User: The target is PTS sugar transporter subunit IIA: MKIEEEYLRVKISKFSELKDCVINLTRKLEPSLSREEILADIKKRDEMGDGLVSTSILIIHVIDQKIKQDTIFYITLENKISYFSVSEKNDYQLAKVILLVINPKHNLTSANHLMNFIKNK

The starting antibody Fv is: VH: EVQLVESGGGLVKPGGSLRLSCAASGFNIEYQTMSWVRQTPEKRLEWVATIKGFLGPKYFPDSVQGRFTISRDNAKNSLYLQMNSLRAEDTAVYYCARIVGRELTQVFDSWGQGTTVTVSS VL: DIVMTQTPLSLSVTPGQPASISCKSSQSLVNSRGLRFLNWYLQKPGQSPQLLIYLASNRFSGVPDRFSGSGSGTDFTLKISRVEAEDVGVYYCLQDLQRQPTFGGGTKVEIK

Folding the sequences together gives this model.
């Protein structure tokens, strides 16, 4: 299964708007998922440890067997937004978000662009 | 059912190396924040290492920094602790532990049975 | 490192009587949002540690209500209102305010 990769720039001012953005992107990709199902998938994944991978980069996972086309969205935020990290017990200013929309039954094969996005500020 | 099973403990001379394994079942270790915690012969509990889920960073206390490394093998759903330059004070029962989010904090919710490491000349 | 000091080192308790365990930290365990990052674990004989209390006062799922946690700042207390035989073991406090969590030295609870 080839993973699709898409780059976006978004203008949002707070984390609740990021959640809406994530839901909209996920629903465009997989219309069979409801807003409630997407939020539940995110919550379930966050309970395993939040996705903060640096002081300004957050990975959000939507993991669901309904996902037909595994996709990575590389999201650059035009304005930094505040995020409280449960794992780090501190507030951070997010500049980038990586959204993984994946089926747990699929093999995720390549992350070369993922690491490049993390490293390039 | 969540299970964590440690192995690889044994008797080793000072300056030696040992690799501990933790086989996980009932959850996907790739996304899971995991830790090693050791219990000394005096029954003190000491945190040894944490690896955050999916591309997350690794953390160690000063007492083992540079000597121990933590890793996972997603295909085997397993966690590892590589211990180098072992010292007598590293003698302990080593537990593999899972960290989960609970409200606005994290907790060790599941522990393995432990594997014993003895460093003795 | 945040140093965690538990007292007493051991308790011998008549069944049905209360028990109280103190945990003191070398610095405040309260973050800027008012959360108290102090947890309590019990290690029963021959078992691995198990969670009792998180965020100073919240009981973990399945923990009896005879266990209660209290305190703030640097001073925290675990109370058992009526000690039962199944409560025997070593109790540990844990701070996880910082990236490096540290445990108290443990308090052994026995039935006499």
């Amino acid at each position: 299964m080839k993973i699709e990769e898409e780059y976006l720039r978004v203008k949002i001012s707070k984390f609740s708007e990021l959640k809406d953005c994530v839901i909209n992107l996920t629903r465009k990709l997989e219309p069979s998922l409801s807003r409630e199902e997407i939020l539940a998938d995110i919550k379930k994944r966050d309970e395993m440890g939040d996705g903060l991978v640096s002081t300004s980069i957050l990975i959000i996972h939507v993991i669901d067997q309904k996902i037909k086309q595994d996709t990575i969205f590389y999201i650059t935020l035009e304005n930094k937004i505040s995020y409280f990290s449960v794992s780090e017990k501190n507030d951070y200013q997010l500049a980038k978000v990586i959204l993984l929309v994946i089926n747990p039954k699929h093999n995720l094969t390549s992350a070369n662009h993922l690491m490049n996005f993390i490293k390039n500020k | 059912e969540v299970q964590l099973v440690e192995s690889g403990g044994g008797l080793v001379k000072p300056g030696g190396s040992l690799r501990l394994s933790c086989a996980a079942s009932g959850f996907n270790i790739e996304y899971q924040t995991m830790s090693w915690v050791r219990q000394t012969p005096e029954k003190r509990l000491e945190w040894v290492a944490t690896i955050k889920g999916f591309l997350g960073p690794k953390y160690f206390p000063d007492s083992v920094q540079g000597r121990f490394t933590i890793s996972r093998d997603n295909a085997k759903n397993s966690l590892y602790l590589q211990m180098n330059s072992l010292r007598a004070e590293d003698t302990a029962v080593y537990y593999c532990a899972r960290i989960v989010g609970r409200e606005l904090t994290q907790v060790f919710d599941s522990w393995g049975q432990g594997t014993t490491v003895t460093v003795s000349s | 490192d945040i140093v965690m000091t538990q007292t007493p080192l051991s308790l011998s308790v008549t069944p049905g009587q209360p028990a109280s365990i103190s945990c003191k930290s070398s610095q405040s365990l309260v973050n800027s949002r008012g959360l108290r990052f102090l947890n309590w674990y019990l290690q029963k004989p021959g078992q691995s540690p198990q969670l009792l209390i998180y965020l100073a006062s919240n009981r973990f799922s399945g923990v009896p209500d005879r266990f209660s946690g209290s305190g703030s700042g640097t001073d925290f207390t675990l109370k058992i209102s009526r000690v039962e035989a199944e409560d025997v073991g070593v109790y540990y406090c844990l701070q996880d305010l910082q990236r490096q969590p540290t445990f108290g030295g443990g308090t052994k609870v026995e039935i006499k």

Where do they meet?

Advisor: The heavy chain covers the target's R45 to L52 stretch and a largely hydrophobic patch around I59, H61 and L114. Both chains reach the segment from F84 to D91. All structures and binding effects here are computed, not measured. Numbering is sequential along each chain, and residues without a chain label are the target's.

User: Heavy-chain Q32 rests on M48 and hydrogen-bonds to its backbone, while light-chain F37 lies against K89. Would heavy-chain Q32F + light-chain F37W be worth keeping?

Advisor: No, predicted binding declines sharply, and no reliable pose emerges. Phenylalanine cannot make glutamine's hydrogen bond, and tryptophan may crowd K89.

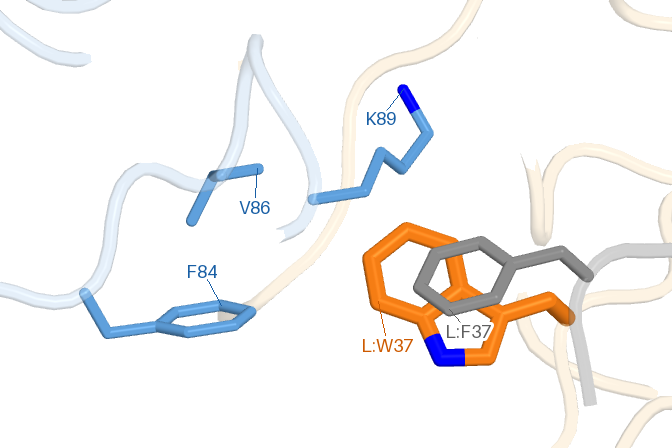
Light-chain F37W near F84, V86 and K89, with the old side chain gray, the new one orange and target residues blue. Dashes in these pictures mark polar contacts in a single prediction; the discussion ignores those that don't recur across predictions.

User: Heavy-chain N28 grazes M48, and light-chain R33 contacts F84 and forms a salt bridge with D91. Could heavy-chain N28F + light-chain R33I weaken the interaction?

Advisor: Yes, it is predicted to weaken greatly, leaving the pose uncertain. Losing the charge that pairs with D91 is one plausible cause.

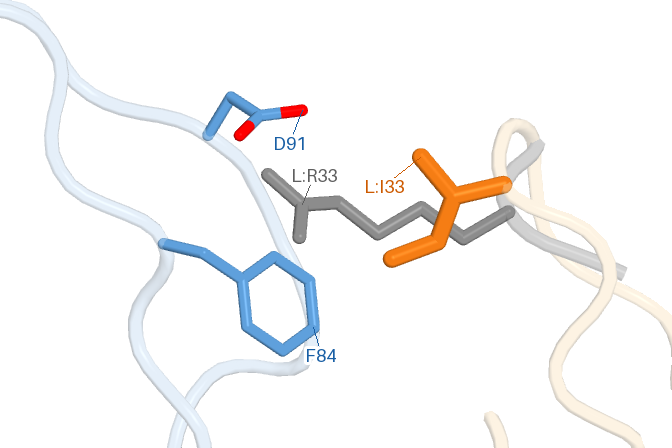
Light-chain R33I beside F84 and D91.

User: Heavy-chain F54 nestles among I59, H61, L100, L108 and L114, while heavy-chain V100 brushes E47. What is expected of heavy-chain F54D + V100K?

Advisor: Probably improved binding, so this becomes the baseline. The aspartate only skims H61, but the lysine packs against E47. Heavy-chain L55 gains contact with I59, and heavy-chain Q32 loses its hydrogen bond. Positive charge near E47 may help, though the contacts do not explain why losing so much aromatic packing is tolerated.

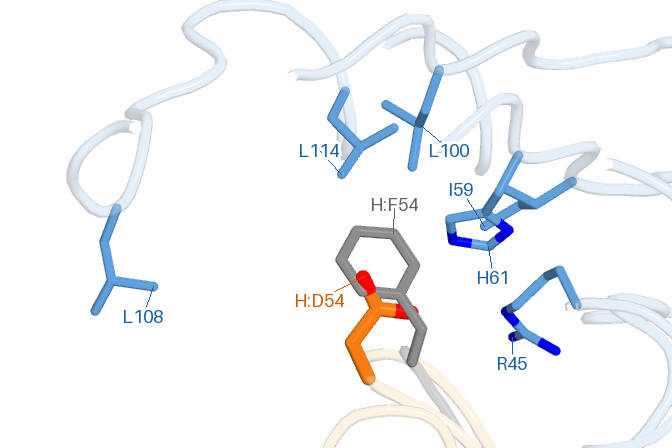
Heavy-chain F54D among R45, I59, H61, L100, L108 and L114.

User: Heavy-chain T33 hydrogen-bonds to the M48 backbone through both backbone and side chain, and heavy-chain L104 touches F84. Where does heavy-chain T33A + L104V land relative to the baseline?

Advisor: Far below it in the predictions, without a dependable pose. Alanine lacks the hydroxyl, and valine may fall short of F84.

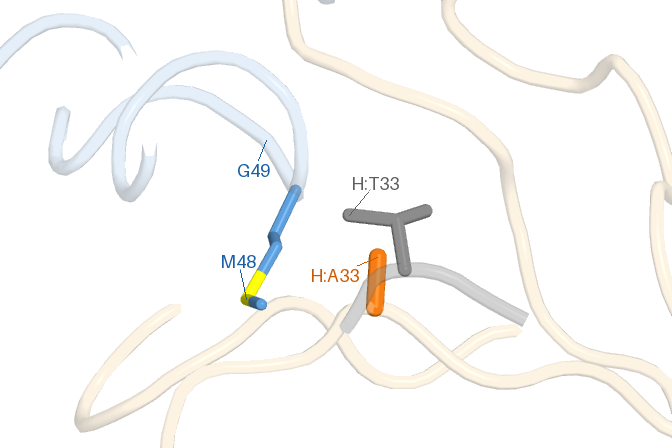
Heavy-chain T33A beside M48 and G49.

User: Heavy-chain Q106 lies against V86 and S87, while light-chain D96 holds K89 by a salt bridge and a backbone hydrogen bond. Is heavy-chain Q106K + light-chain D96I worth adopting?

Advisor: No, computed binding falls steeply and the placement is unresolved. Removing an acid while adding a positive charge probably suits the area around K89 poorly.

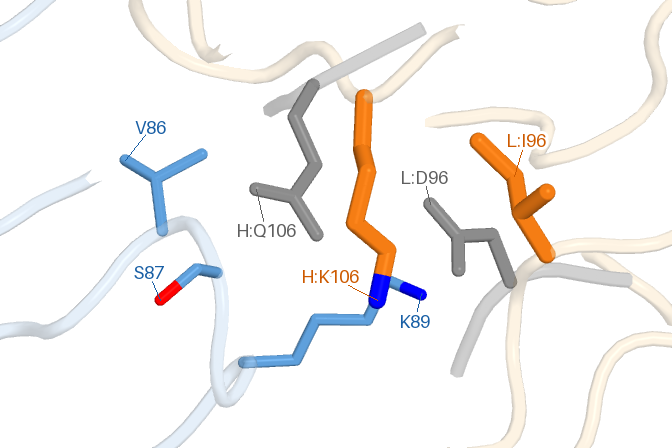
Heavy-chain Q106K + light-chain D96I near V86, S87 and K89.

User: Heavy-chain I99 lightly touches E47 and M48, and light-chain R33 meets F84 and D91. Could heavy-chain I99P + light-chain R33L weaken binding?

Advisor: Yes, a large loss is expected, with no trustworthy pose. The D91 salt bridge is again impossible, and proline may distort the heavy-chain loop.

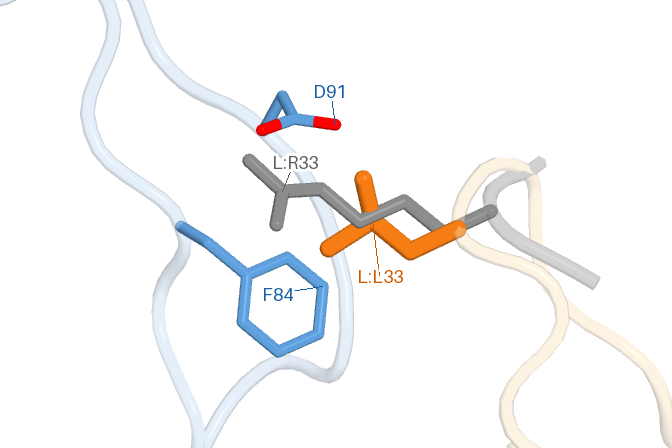
Light-chain R33L near F84 and D91, with the variant laid onto the earlier design's pose.

User: Heavy-chain Y31 packs against R45, H61 and I63, and heavy-chain T33 hydrogen-bonds to M48. What should heavy-chain Y31I + T33I do?

Advisor: It is predicted to diminish binding greatly. Heavy-chain I31 touches R45 and M48 but misses H61 and I63. Heavy-chain I33 keeps the backbone bond and meets G49, but lacks the hydroxyl's bond. These losses seem to outweigh a new salt bridge from heavy-chain D54 to R45 and added packing of light-chain D96 against K89.

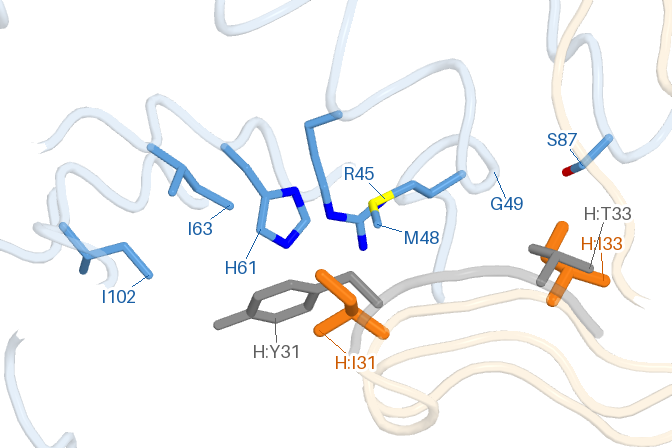
Heavy-chain Y31I + T33I around R45, M48, G49, H61 and I63.

User: Heavy-chain D54 skims H61, and heavy-chain Y59 hydrogen-bonds to E88. How does heavy-chain D54S + Y59F compare with the baseline?

Advisor: Its predicted binding lies far below. Serine hydrogen-bonds to H61 and heavy-chain Q32 regains its bond to M48, but phenylalanine makes no lasting contact. The missing E88 bond or the lost negative charge near R45 could be responsible.

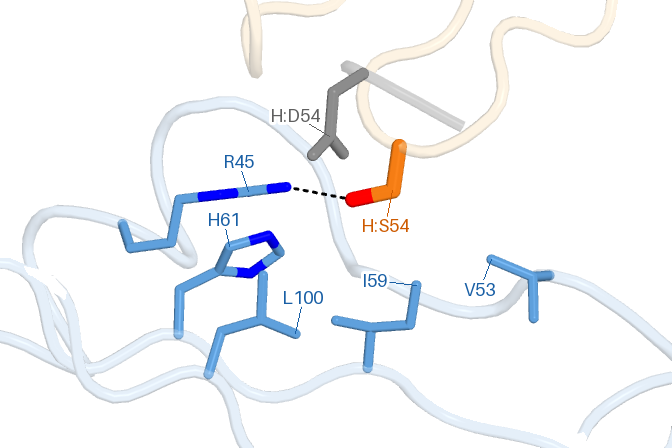
Heavy-chain D54S near R45, I59 and H61.

User: Heavy-chain Q106 sits on V86 and S87, and light-chain R33 engages F84 and D91. Would heavy-chain Q106V + light-chain R33M be worth keeping?

Advisor: No, modelled binding declines severely, and the complex has no clear arrangement. Methionine is long but cannot pair with D91, while valine may lack glutamine's reach.

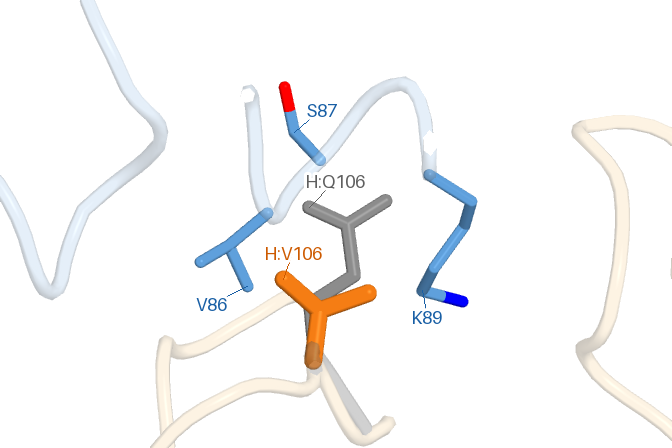
Heavy-chain Q106V beside V86, S87 and K89.

User: Heavy-chain Q32 touches M48, and heavy-chain L104 touches F84. Could heavy-chain Q32W + L104F weaken the interaction?

Advisor: Yes, weakening is predicted. Tryptophan covers E47 and M48, phenylalanine stays on F84, and heavy-chain D54 pairs with R45. However, heavy-chain Y31 loses H61 and heavy-chain L55 loses I59, suggesting that the added bulk disturbs packing elsewhere.

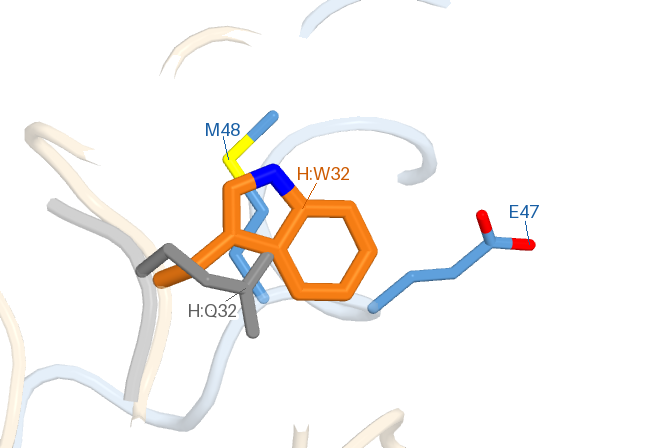
Heavy-chain Q32W beside E47 and M48.

User: Heavy-chain Y31 spans R45, H61 and I63, while light-chain L97 grazes K89. What is expected of heavy-chain Y31S + light-chain L97F?

Advisor: Probably diminished binding. Serine only brushes R45 and M48, and phenylalanine still hardly meets K89. Losing the tyrosine's packing is the likely cost, even though heavy-chain D54 pairs with R45.

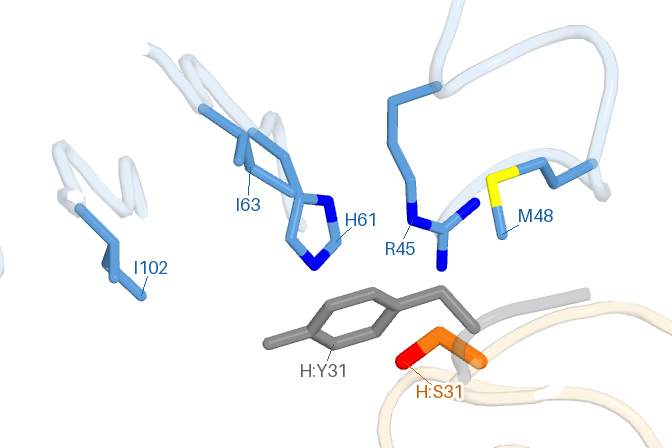
Heavy-chain Y31S among R45, M48, H61, I63 and I102.

User: Heavy-chain L55 rests on I59 and L114, and light-chain F37 on K89. Where does heavy-chain L55W + light-chain F37Y land?

Advisor: About on par in predicted binding, so the baseline stays. Both new rings keep the same partners, and heavy-chain D54 pairs with R45. The extra size seems tolerated without clear benefit.

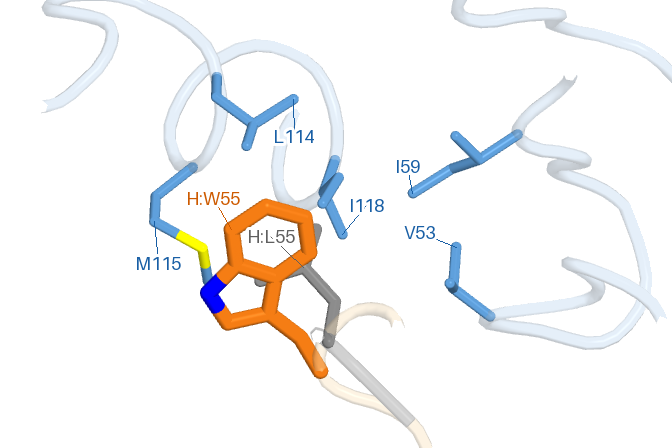
Heavy-chain L55W near V53, I59, L114, M115 and I118.

User: Heavy-chain Y31 contacts R45, H61 and I63, and heavy-chain K100 lies against E47. Is heavy-chain Y31H + K100D worth adopting?

Advisor: No, predicted binding drops sharply and no convincing pose remains. Aspartate may repel E47, and histidine offers a smaller, more polar ring.

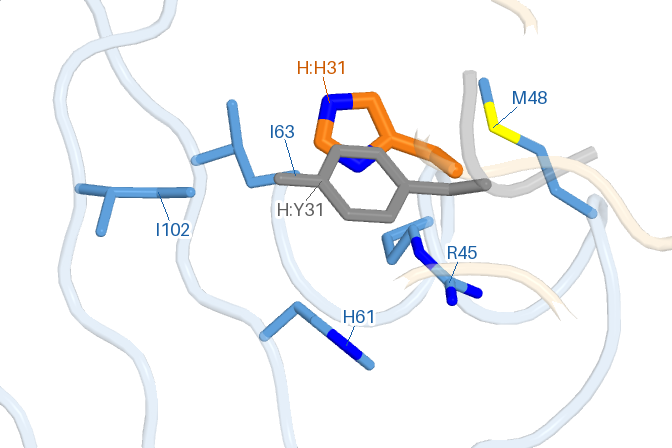
Heavy-chain Y31H near R45, M48, H61 and I63.

User: Heavy-chain Y31 has those same partners, and light-chain R99 forms a salt bridge with E88. Could heavy-chain Y31W + light-chain R99E weaken binding?

Advisor: Yes, the computed loss is large, and the antibody cannot be placed reliably. The charge reversal probably repels E88, which obscures whether tryptophan alone would fit.

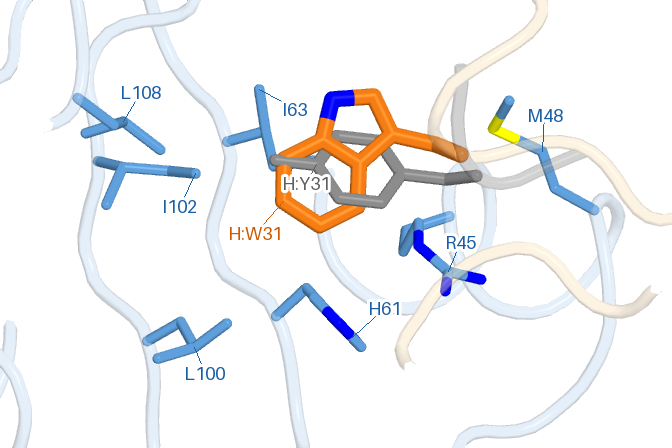
Heavy-chain Y31W near R45, H61, I63 and I102.

User: Heavy-chain G101 shares a backbone hydrogen bond with E47, and light-chain F37 touches K89. What is expected of heavy-chain G101A + light-chain F37Y?

Advisor: Probably improved binding, and both substitutions enter the baseline. Alanine keeps the bond and adds packing against E47, tyrosine stays on K89, and heavy-chain D54 pairs with R45. The methyl group may fill a small gap, though no trial isolates it.

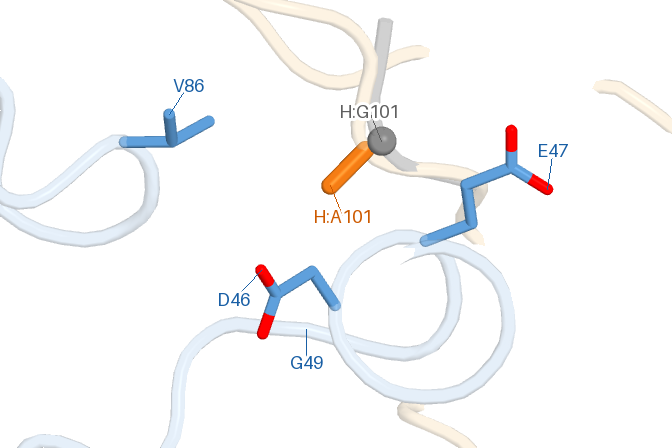
Heavy-chain G101A near D46, E47, G49 and V86.

User: Heavy-chain E30 brushes M48, while light-chain A56 has no consistent target contact. Where does heavy-chain E30R + light-chain A56V land relative to the baseline?

Advisor: Above it in predicted binding, so both are carried forward. Arginine packs against L108, while valine still has no steady partner. Heavy-chain Y31 gains I102 and heavy-chain Q32 regains its M48 hydrogen bond, but heavy-chain D54 loses its R45 salt bridge and light-chain L35 loses its packing against F84. Arginine's longer reach may help seat the loop, though the two substitutions cannot be separated.

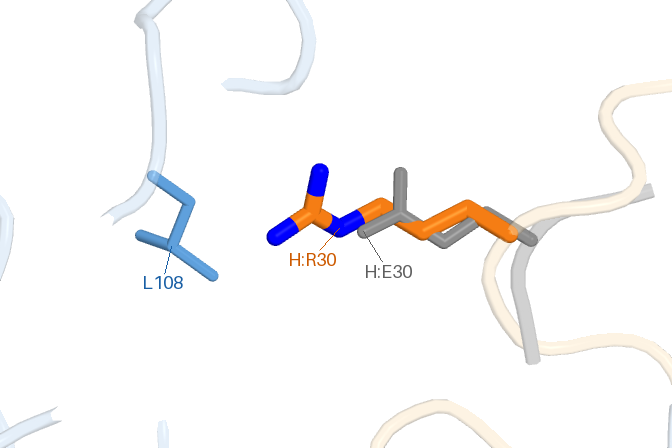
Heavy-chain E30R beside L108.

User: Which design is best overall?

Advisor: The one combining heavy-chain E30R + F54D + V100K + G101A with light-chain F37Y + A56V. It has a confidently modelled interface and is predicted to bind far better than the start: VH: EVQLVESGGGLVKPGGSLRLSCAASGFNIRYQTMSWVRQTPEKRLEWVATIKGDLGPKYFPDSVQGRFTISRDNAKNSLYLQMNSLRAEDTAVYYCARIKARELTQVFDSWGQGTTVTVSS VL: DIVMTQTPLSLSVTPGQPASISCKSSQSLVNSRGLRYLNWYLQKPGQSPQLLIYLVSNRFSGVPDRFSGSGSGTDFTLKISRVEAEDVGVYYCLQDLQRQPTFGGGTKVEIK

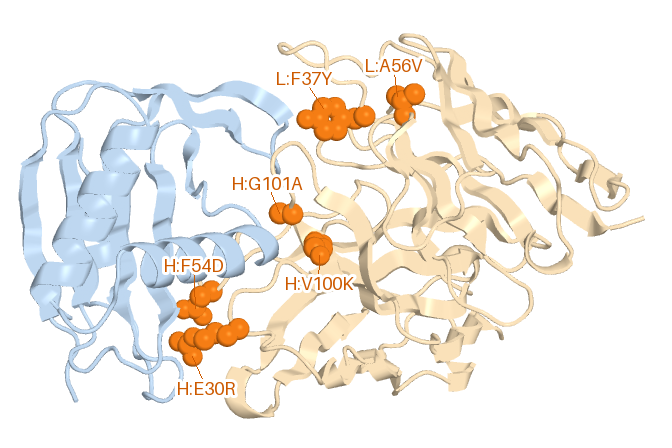
The final complex, with the target pale blue, the binder pale orange and side chains that differ from the start as orange spheres.

User: What does this target want from a binder?

Advisor: Along E88 to D91, the predictions favor complementary charges: light-chain R99 for E88, light-chain D96 for K89 and light-chain R33 for D91. The ring of light-chain Y37 adds packing against K89, and heavy-chain K52 pairs with D50.

Around E47 and M48, they favor hydrogen bonds to the target backbone from heavy-chain Q32, heavy-chain T33 and the small heavy-chain A101, with lysine rather than an acid at heavy-chain position 100. The more hydrophobic surface suits tyrosine at heavy-chain position 31, a nonpolar side chain at heavy-chain position 55 and arginine's long arm at heavy-chain position 30. Heavy-chain position 54 need not be aromatic.

Every trial pairs two substitutions, so these individual preferences remain inferences. With that limit, the predictions argue against neutralizing or reversing the light-chain charges, replacing heavy-chain Y31 or heavy-chain Q106, putting bulky rings at heavy-chain position 32, and removing the hydroxyls of heavy-chain T33 and heavy-chain Y59.